Student: What is the starting design, and how does it sit on its target?

The target, an HNH endonuclease family protein from Streptosporangiaceae: MRRNAACHPIKGVWYSPYDGKLLKSVKQVDVDHIVPLAYAWRSGAARWSQARRRAFANDLTRPELIVVSHSANIAKGGQGPQSWRPPRRSFWCRYATSWITVKYHYRLFVTRKEKAALLNMLRTCKR

The starting minibinder: MSDSNRFFNKGASEPAIWFRALENMYKQLKAKKKRSDDEEDEMKELKKDLKKLAKKHSELKSLYKSLF

Modelled complex:
């Protein structure tokens, strides 16, 4: 993880916040969009300019991009929180707040089922 | 099969990045043995959007054809 200054990796070892796995090969590591691009598309990004869609896909300021295990990323796919959430419960608070922060910033639509799932995950946040 | 790869593909166009994300979601739904009515509707909308992207961006036409 030579490219993540906020993380102090042991050379060639990554920790996946989605599932808690320690990953020793770059083949096991993905960069994931917390709000998947396909999900954002259905939430309003289809109507954005190319410039706005590019900004979303490459956003390093909001918590949209995260390094995770390939296996967790494949299991998630393009699903919303009503259909998939990280198997590691201790990450639920961060996952839900990241999702909300991103959607709020980009003014993306949140469905009732999506909101209910996010609220459930937020219960794991410490006061 | 997320909407993003292990590393971002340097040089990939904005339309190609979003096309690949929609394609991956379509494939994820298609691979399910049983889909809800909502999921069937989602697949129809994904196919429609993939077709629109391929019509607007000629570099995506072969990708669309290989998917359908």
């Amino acid at each position: 993880m030579r490219r993540n200054a906020a993380c102090h990796p042991i050379k060639g070892v990554w920790y996946s916040p989605y599932d808690g796995k320690l990953l020793k090969s770059v083949k096991q590591v993905d960069v994931d969009h917390i709000v998947p691009l396909a999900y954002a598309w259905r939430s309003g990004a289809a109507r954005w300019s190319q410039a706005r869609r590019r900004a979303f896909a490459n956003d390093l300021t909001r918590p949209e991009l995260i390094v995770v295990s390939h296996s967790a990323n494949i299991a998630k796919g393009g699903q919303g929180p009503q259909s998939w959430r990280p198997p590691r419960r201790s990450f639920w608070c961060r996952y839900a707040t990241s999702w909300i922060t991103v959607k709020y910033h980009y003014r993306l639509f949140v469905t009732r089922k999506e909101k209910a799932a996010l609220l459930n995950m937020l219960r794991t946040c410490k006061r | 099969m997320s909407d993003s790869n292990r590393f971002f593909n340097k040089g990939a166009s904005e339309p190609a990045i979003w096309f690949r994300a929609l394609e991956n979601m379509y494939k994820q739904l298609k691979a399910k043995k049983k889909r809800s009515d909502d999921e069937e509707d989602e697949m129809k909308e994904l196919k429609k959007d993939l077709k629109k992207l391929a019509k607007k961006h000629s570099e995506l036409k072969s990708l669309y054809k290989s998917l359908f």

Tutor: The structures and changes in binding here all come from computation, with nothing measured. The binder's first helix lies across a helical patch, its Trp18 nestled among target Leu37, Ala40, Trp41, Ala45, Arg53 and Phe56. Binder Glu14 forms a salt bridge with target Arg53, while binder Leu22, Asp49 and Leu53 surround target Trp41. The binder's N-terminal loop reaches target His33 and Asn73. This design is our initial baseline.

Student: Is a candidate with binder Phe7 to Ile, Trp18 to Phe and Ser66 to Lys likely to gain or lose affinity?

Tutor: Likely to lose a great deal. No reliable pose emerges. Binder Phe7 and Ser66 have no lasting contacts to give up, so suspicion falls on replacing the broad Trp18 ring with a smaller one.

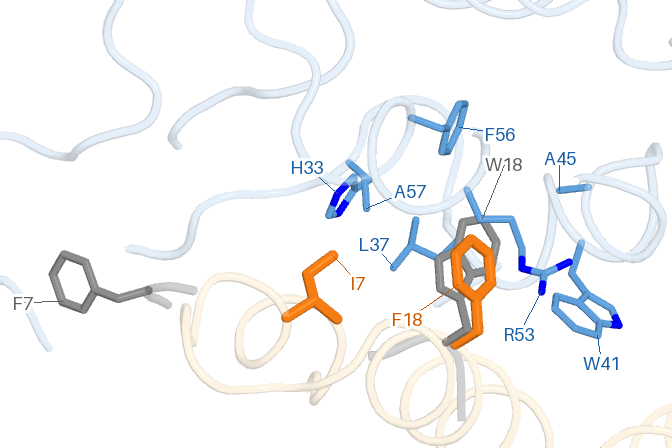
Trp18 to Phe and Phe7 to Ile with target Leu37, Trp41 and Arg53, showing old side chains in gray, new in orange and target residues in blue. In every panel, a dashed line is a polar contact in that particular model; only those that persist from model to model count as bonds in the text.

Student: Is Met1 to Leu, Ser2 to Lys and Glu14 to Asn beneficial, detrimental or neutral?

Tutor: Strongly detrimental, by prediction. The binder shifts, and all three positions lose touch with the target. Ser2's hydrogen bond to target Asn73 goes, as does Glu14's salt bridge, which the shorter, uncharged Asn cannot make.

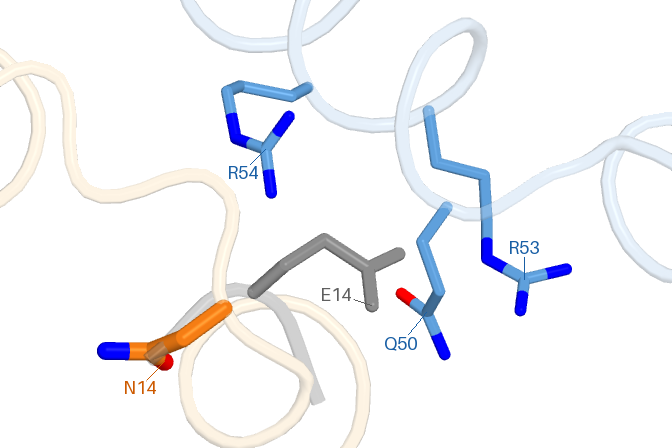
Glu14 to Asn beside target Gln50, Arg53 and Arg54.

Student: Would Arg6 to Lys, Asn9 to Gln, Trp18 to Tyr and Asp49 to Lys bind better or worse than the baseline?

Tutor: Far worse in the model, with no trustworthy placement. Binder positions 6 and 9 start without stable contacts, but Trp18 and Asp49 both meet target Trp41, the latter through a hydrogen bond. Disturbing both may undermine the central patch.

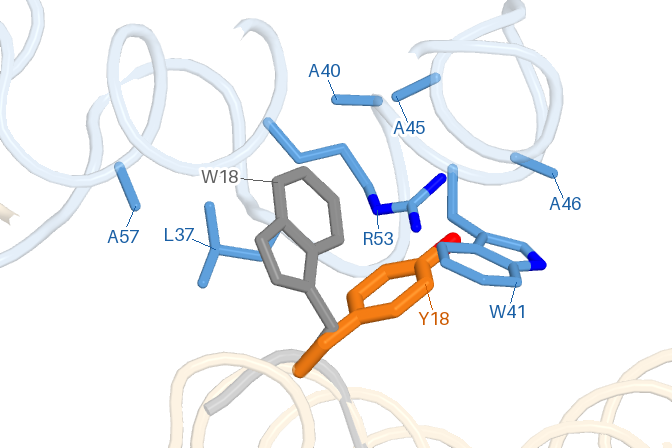
Trp18 to Tyr, overlaid on the baseline pose, near target Leu37, Trp41 and Arg53.

Student: Should affinity rise or fall with Phe8 to Leu, Ala21 to Gly and Leu53 to Met?

Tutor: It is predicted to rise, making this the baseline. Binder Leu8 gives up Phe's contacts with target His33 and Ala57, Gly21 only grazes target Leu37 and Ala38, and Met53 stays against target Trp41. The pose shifts, and Trp18 gains a hydrogen bond to the target's Arg53 backbone. Smaller side chains perhaps let the helix settle, though no mutation can be credited alone.

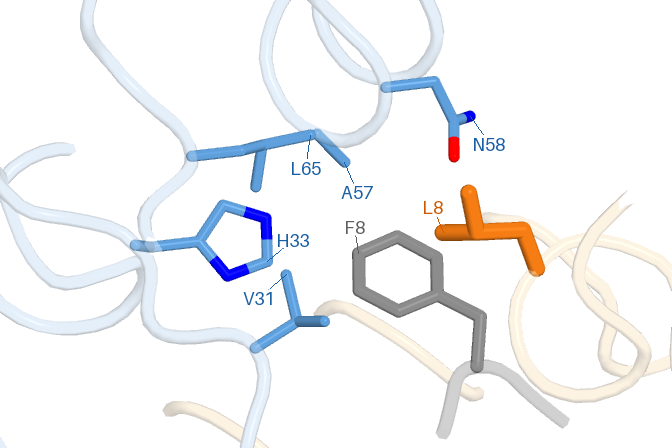
Phe8 to Leu with target His33, Ala57 and Asn58.

Student: How would you label Trp18 to Glu, Gln28 to Asn and Glu42 to Met?

Tutor: Highly detrimental, as modelled, with no dependable pose. Glu puts a charge where Trp18 covers a largely hydrophobic patch. Asn may be too short for Gln28's hydrogen bonds to the target backbone, and Met cannot keep binder Glu42's salt bridge with target Arg42.

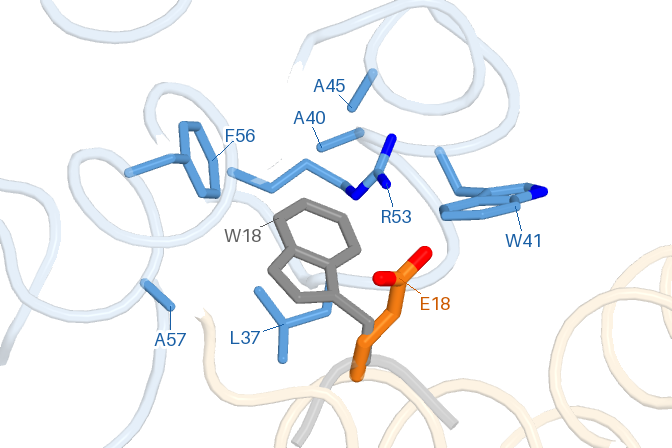
Trp18 to Glu, overlaid on the baseline pose, among target Leu37, Trp41 and Phe56.

Student: Better or worse with Met25 to Arg, Lys48 to Arg, Leu50 to Met and His57 to Tyr?

Tutor: Predicted to be better, so all four carry forward. Binder Arg25 keeps Met's packing against target Ala38 and Gly78, despite bringing a like charge near target Arg42. Tyr57 brushes target Gln50, Gln28 adds contact with target Gly77, and binder positions 48 and 50 stay off the interface. These small differences leave the cause unclear.

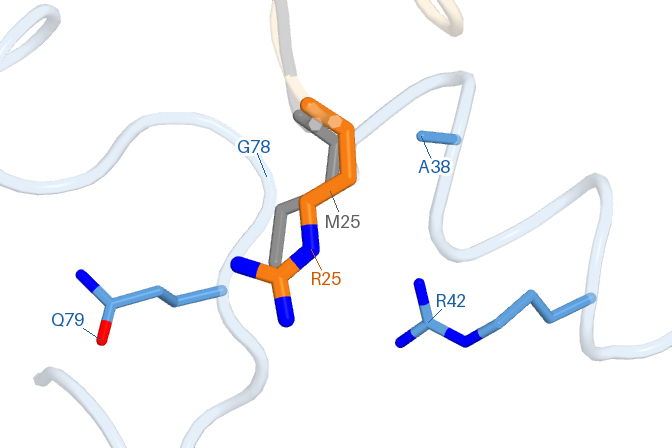
Met25 to Arg near target Ala38, Arg42 and Gly78.

Student: Would Glu14 to Ala, Gln28 to His and Glu42 to Arg gain or lose affinity?

Tutor: A large loss is expected, and the binder's position becomes uncertain. Ala cannot replace Glu14's bonds to target Gln50 and Arg53, His may fit the target loop less well than Gln28, and the charge reversal would set binder Arg42 against target Arg42.

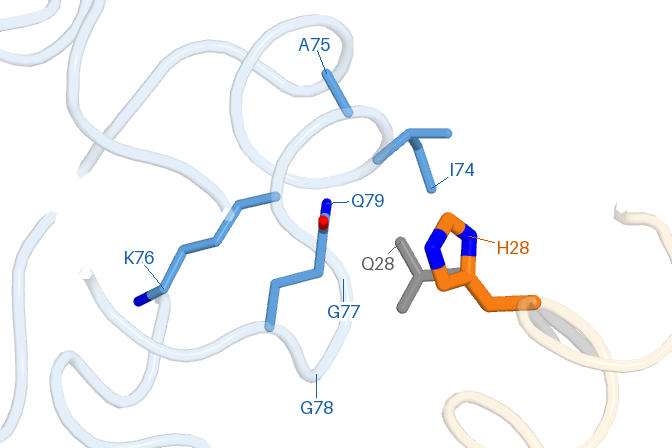
Gln28 to His, overlaid on the baseline pose, beside target Lys76, Gly77 and Gly78.

Student: Which label suits Asn9 to Asp, Ala16 to Met and Asn24 to Gly?

Tutor: Beneficial, by prediction, and this becomes the baseline. None of the three holds a contact before or after. Elsewhere, binder Arg6 now rests on target Lys27 and hydrogen-bonds to its backbone, Asp38 pairs with target Arg42, and Arg25's unfavorable approach to that arginine disappears. The effect seems indirect, and the contacts don't reveal its route.

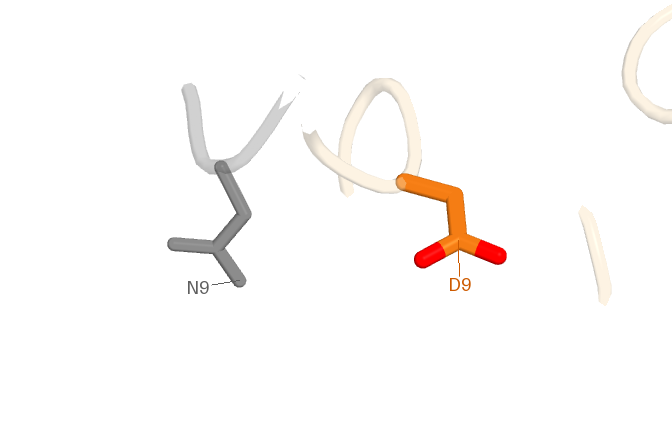
Asn9 to Asp, with the old binder overlaid on the new pose and no target residue near enough to draw.

Student: Does Arg6 to Ile, Phe7 to Leu, Met53 to Lys and Tyr57 to Phe bind better or worse?

Tutor: Much worse in the prediction, and the binder moves. Ile6 loses target Lys27, Leu7 leaves target Val31, and Lys53 trades target Trp41 for Tyr104. Phe57 lacks the hydroxyl suited to the hydrogen bond that baseline Tyr57 now makes with target Gln50. Several supports apparently give way together.

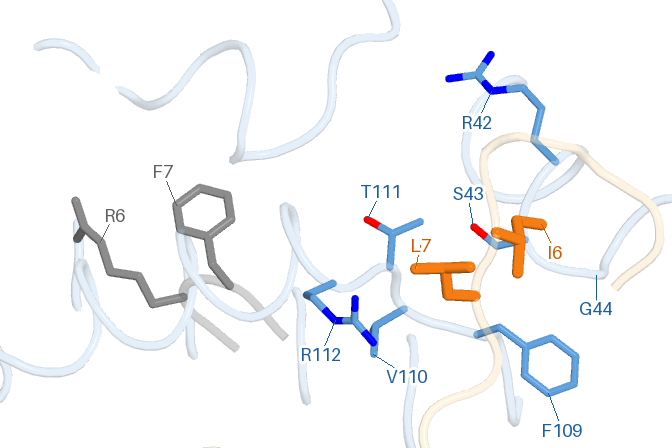
Arg6 to Ile and Phe7 to Leu near target Val110, Thr111 and Arg112, with the old binder overlaid.

Student: Is affinity likely to grow or shrink with Arg6 to Ser, Phe7 to Tyr and Glu42 to Gln?

Tutor: Likely to shrink sharply. In a shifted pose, binder Ser6 loses target Lys27, Tyr7 moves to target Arg112, and Leu8 lets go of target Val31 and Leu65. Neutral Gln42 leaves target Arg42 for Thr61, suggesting that the charge helps position the second helix.

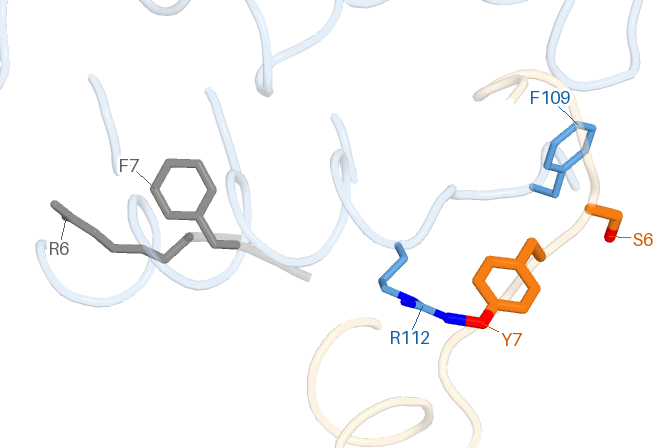
Arg6 to Ser and Phe7 to Tyr near target Phe109 and Arg112, with the old binder overlaid.

Student: Beneficial, detrimental or neutral for Phe7 to Met, Leu8 to Asn and Ile17 to Ala?

Tutor: Predicted to be detrimental. Binder Met7 swaps target Val31 for Pro9, Trp14, Val26 and Val29, but polar Asn8 abandons Leu's hydrophobic partners, target Val31 and Leu65. Position 17 remains marginal, and Asp38's salt bridge is lost. The new packing seemingly fails to compensate.

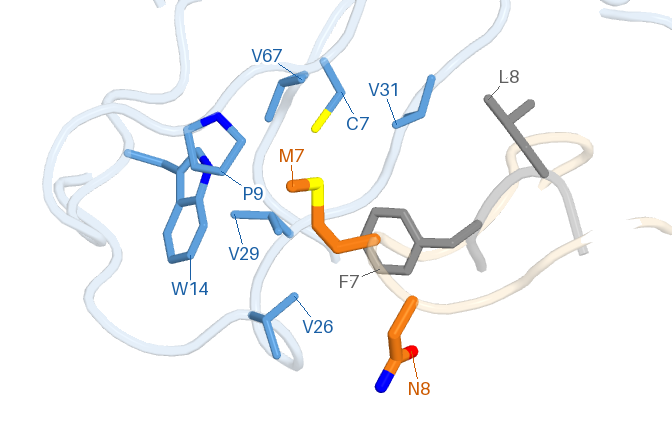
Phe7 to Met and Leu8 to Asn near target Trp14, Val26 and Val31, with the old binder overlaid.

Student: Would Arg6 to Lys, Trp18 to Tyr and Gly21 to Ile do better or worse?

Tutor: Far worse, the model suggests, with no convincing pose. Lys may not reproduce Arg6's hold on target Lys27, Tyr lacks Trp18's breadth, and branched Ile could crowd target Leu37 and Ala38, which Gly21 just skims.

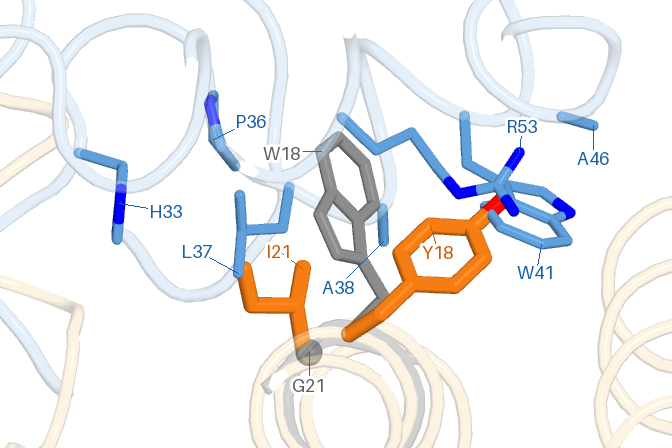
Trp18 to Tyr and Gly21 to Ile, overlaid on the baseline pose, near target Leu37, Ala38 and Trp41.

Student: Do you expect a gain or a loss from Glu14 to Leu, Leu22 to Trp and Glu45 to Tyr?

Tutor: A steep predicted loss, without a credible placement. Binder Glu14 and Glu45 supply salt bridges to target Arg53 and Arg42 that neither replacement can make. Trp may also be too bulky for Leu22's place against target Ala38 and Trp41.

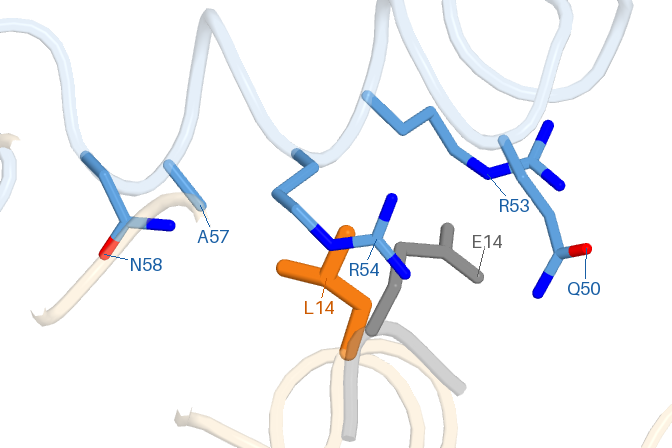
Glu14 to Leu, overlaid on the baseline pose, beside target Gln50, Arg53 and Arg54.

Student: What label fits Met1 to Gly, Glu42 to Leu and Tyr57 to Lys?

Tutor: Severely detrimental, as computed. Binder Gly1 and Arg6 gain hydrogen bonds to target Asn73 and His70. However, Leu42 touches target Arg42 without pairing charges, Asp38's bridge goes too, and Lys57 loses Tyr's bond to target Gln50. Those losses presumably outweigh the gains.

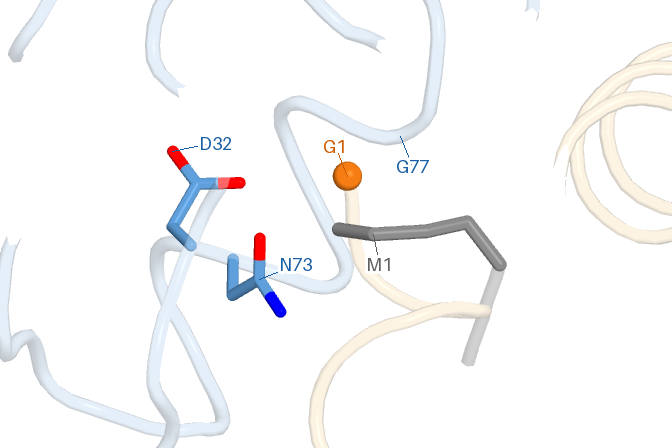
Met1 to Gly near target Asp32, Asn73 and Gly77, with the old binder overlaid.

Student: Is Arg6 to Lys, Ile17 to Leu, Trp18 to Tyr and Gln28 to Glu better or worse than the baseline?

Tutor: Worse, by prediction. The binder docks differently, with Lys6 free, Leu17 and Tyr18 against target Ile100, and Glu28 paired with target Arg94. Losing Trp18 and Gln28 may release it from the original site, so these contacts say little about that surface.

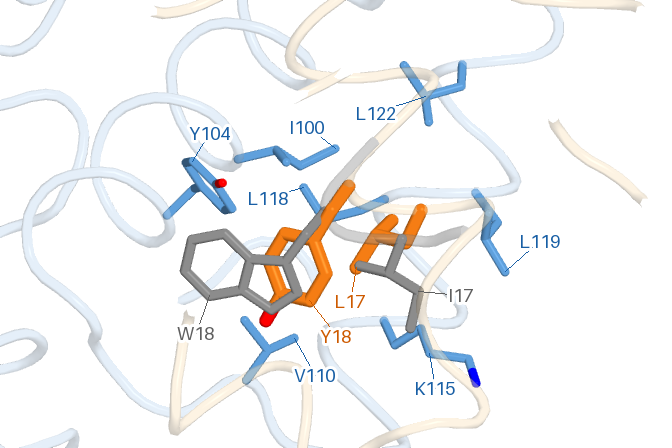
Trp18 to Tyr and Ile17 to Leu near target Ile100, Tyr104 and Leu119, with the old binder overlaid.

Student: Would affinity go up or down with Phe7 to Thr, Trp18 to Phe and Tyr57 to His?

Tutor: It is expected to go down. Binder Phe18 keeps target Leu37, Trp41 and Arg53 but misses Ala40, Ala45 and Phe56, and has no ring NH for the backbone hydrogen bond. Thr7 loses target Val31, and His57 only grazes target Gln50. Each smaller side chain seems to cover less.

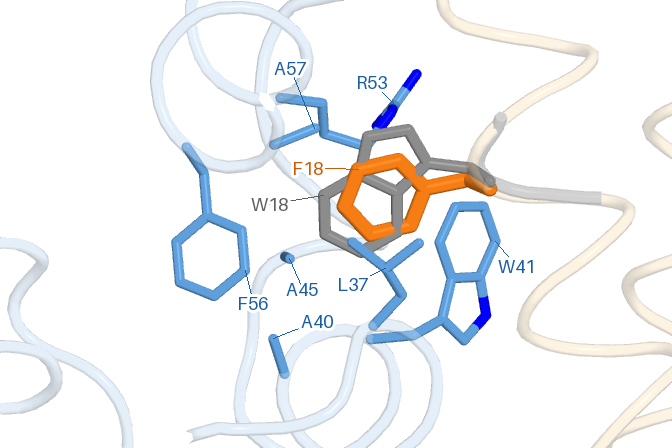
Trp18 to Phe among target Leu37, Trp41, Arg53 and Phe56.

Student: Which design is best overall?

Tutor: The baseline completed by Asn9 to Asp, Ala16 to Met and Asn24 to Gly, which retains both earlier sets of accepted mutations. It is predicted to bind far better than the start, with a confidently modelled interface.

Its sequence: MSDSNRFLDKGASEPMIWFRGLEGRYKQLKAKKKRSDDEEDEMKELKRDMKKMAKKYSELKSLYKSLF

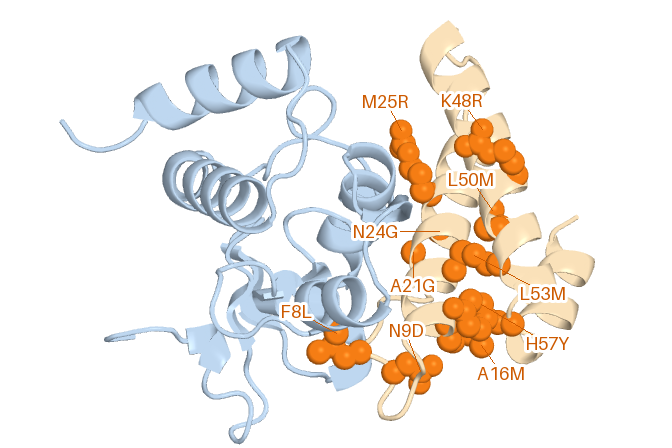
The final complex, with the target pale blue, the binder pale orange and side chains that differ from the start as orange spheres.

Student: What does this target want from a binder?

Tutor: The predictions favor Trp at binder position 18, covering the patch around target Leu37 and Trp41 and bonding to the Arg53 backbone. Leu22, Asp49 and Met53 flank target Trp41, and position 21 stays small. They favor acids facing the target's arginines: Glu14 for Arg53, and Asp38, Glu42 and Glu45 for Arg42. At the edges, binder Gln28 bonds to the backbone of target Lys76 and Gly78, Arg25 packs against target Ala38, Tyr57 bonds to target Gln50, Arg6 holds target Lys27, and hydrophobic Phe7 and Leu8 cover target Val31.

Since every candidate combines mutations, single-position preferences remain inferences. Still, the predictions argue against replacing Trp18 even with Phe or Tyr, removing the charges at 14 and 42, adding bulk at 21 or 22, or disturbing the binder's loop at positions 6 to 8 once it is seated.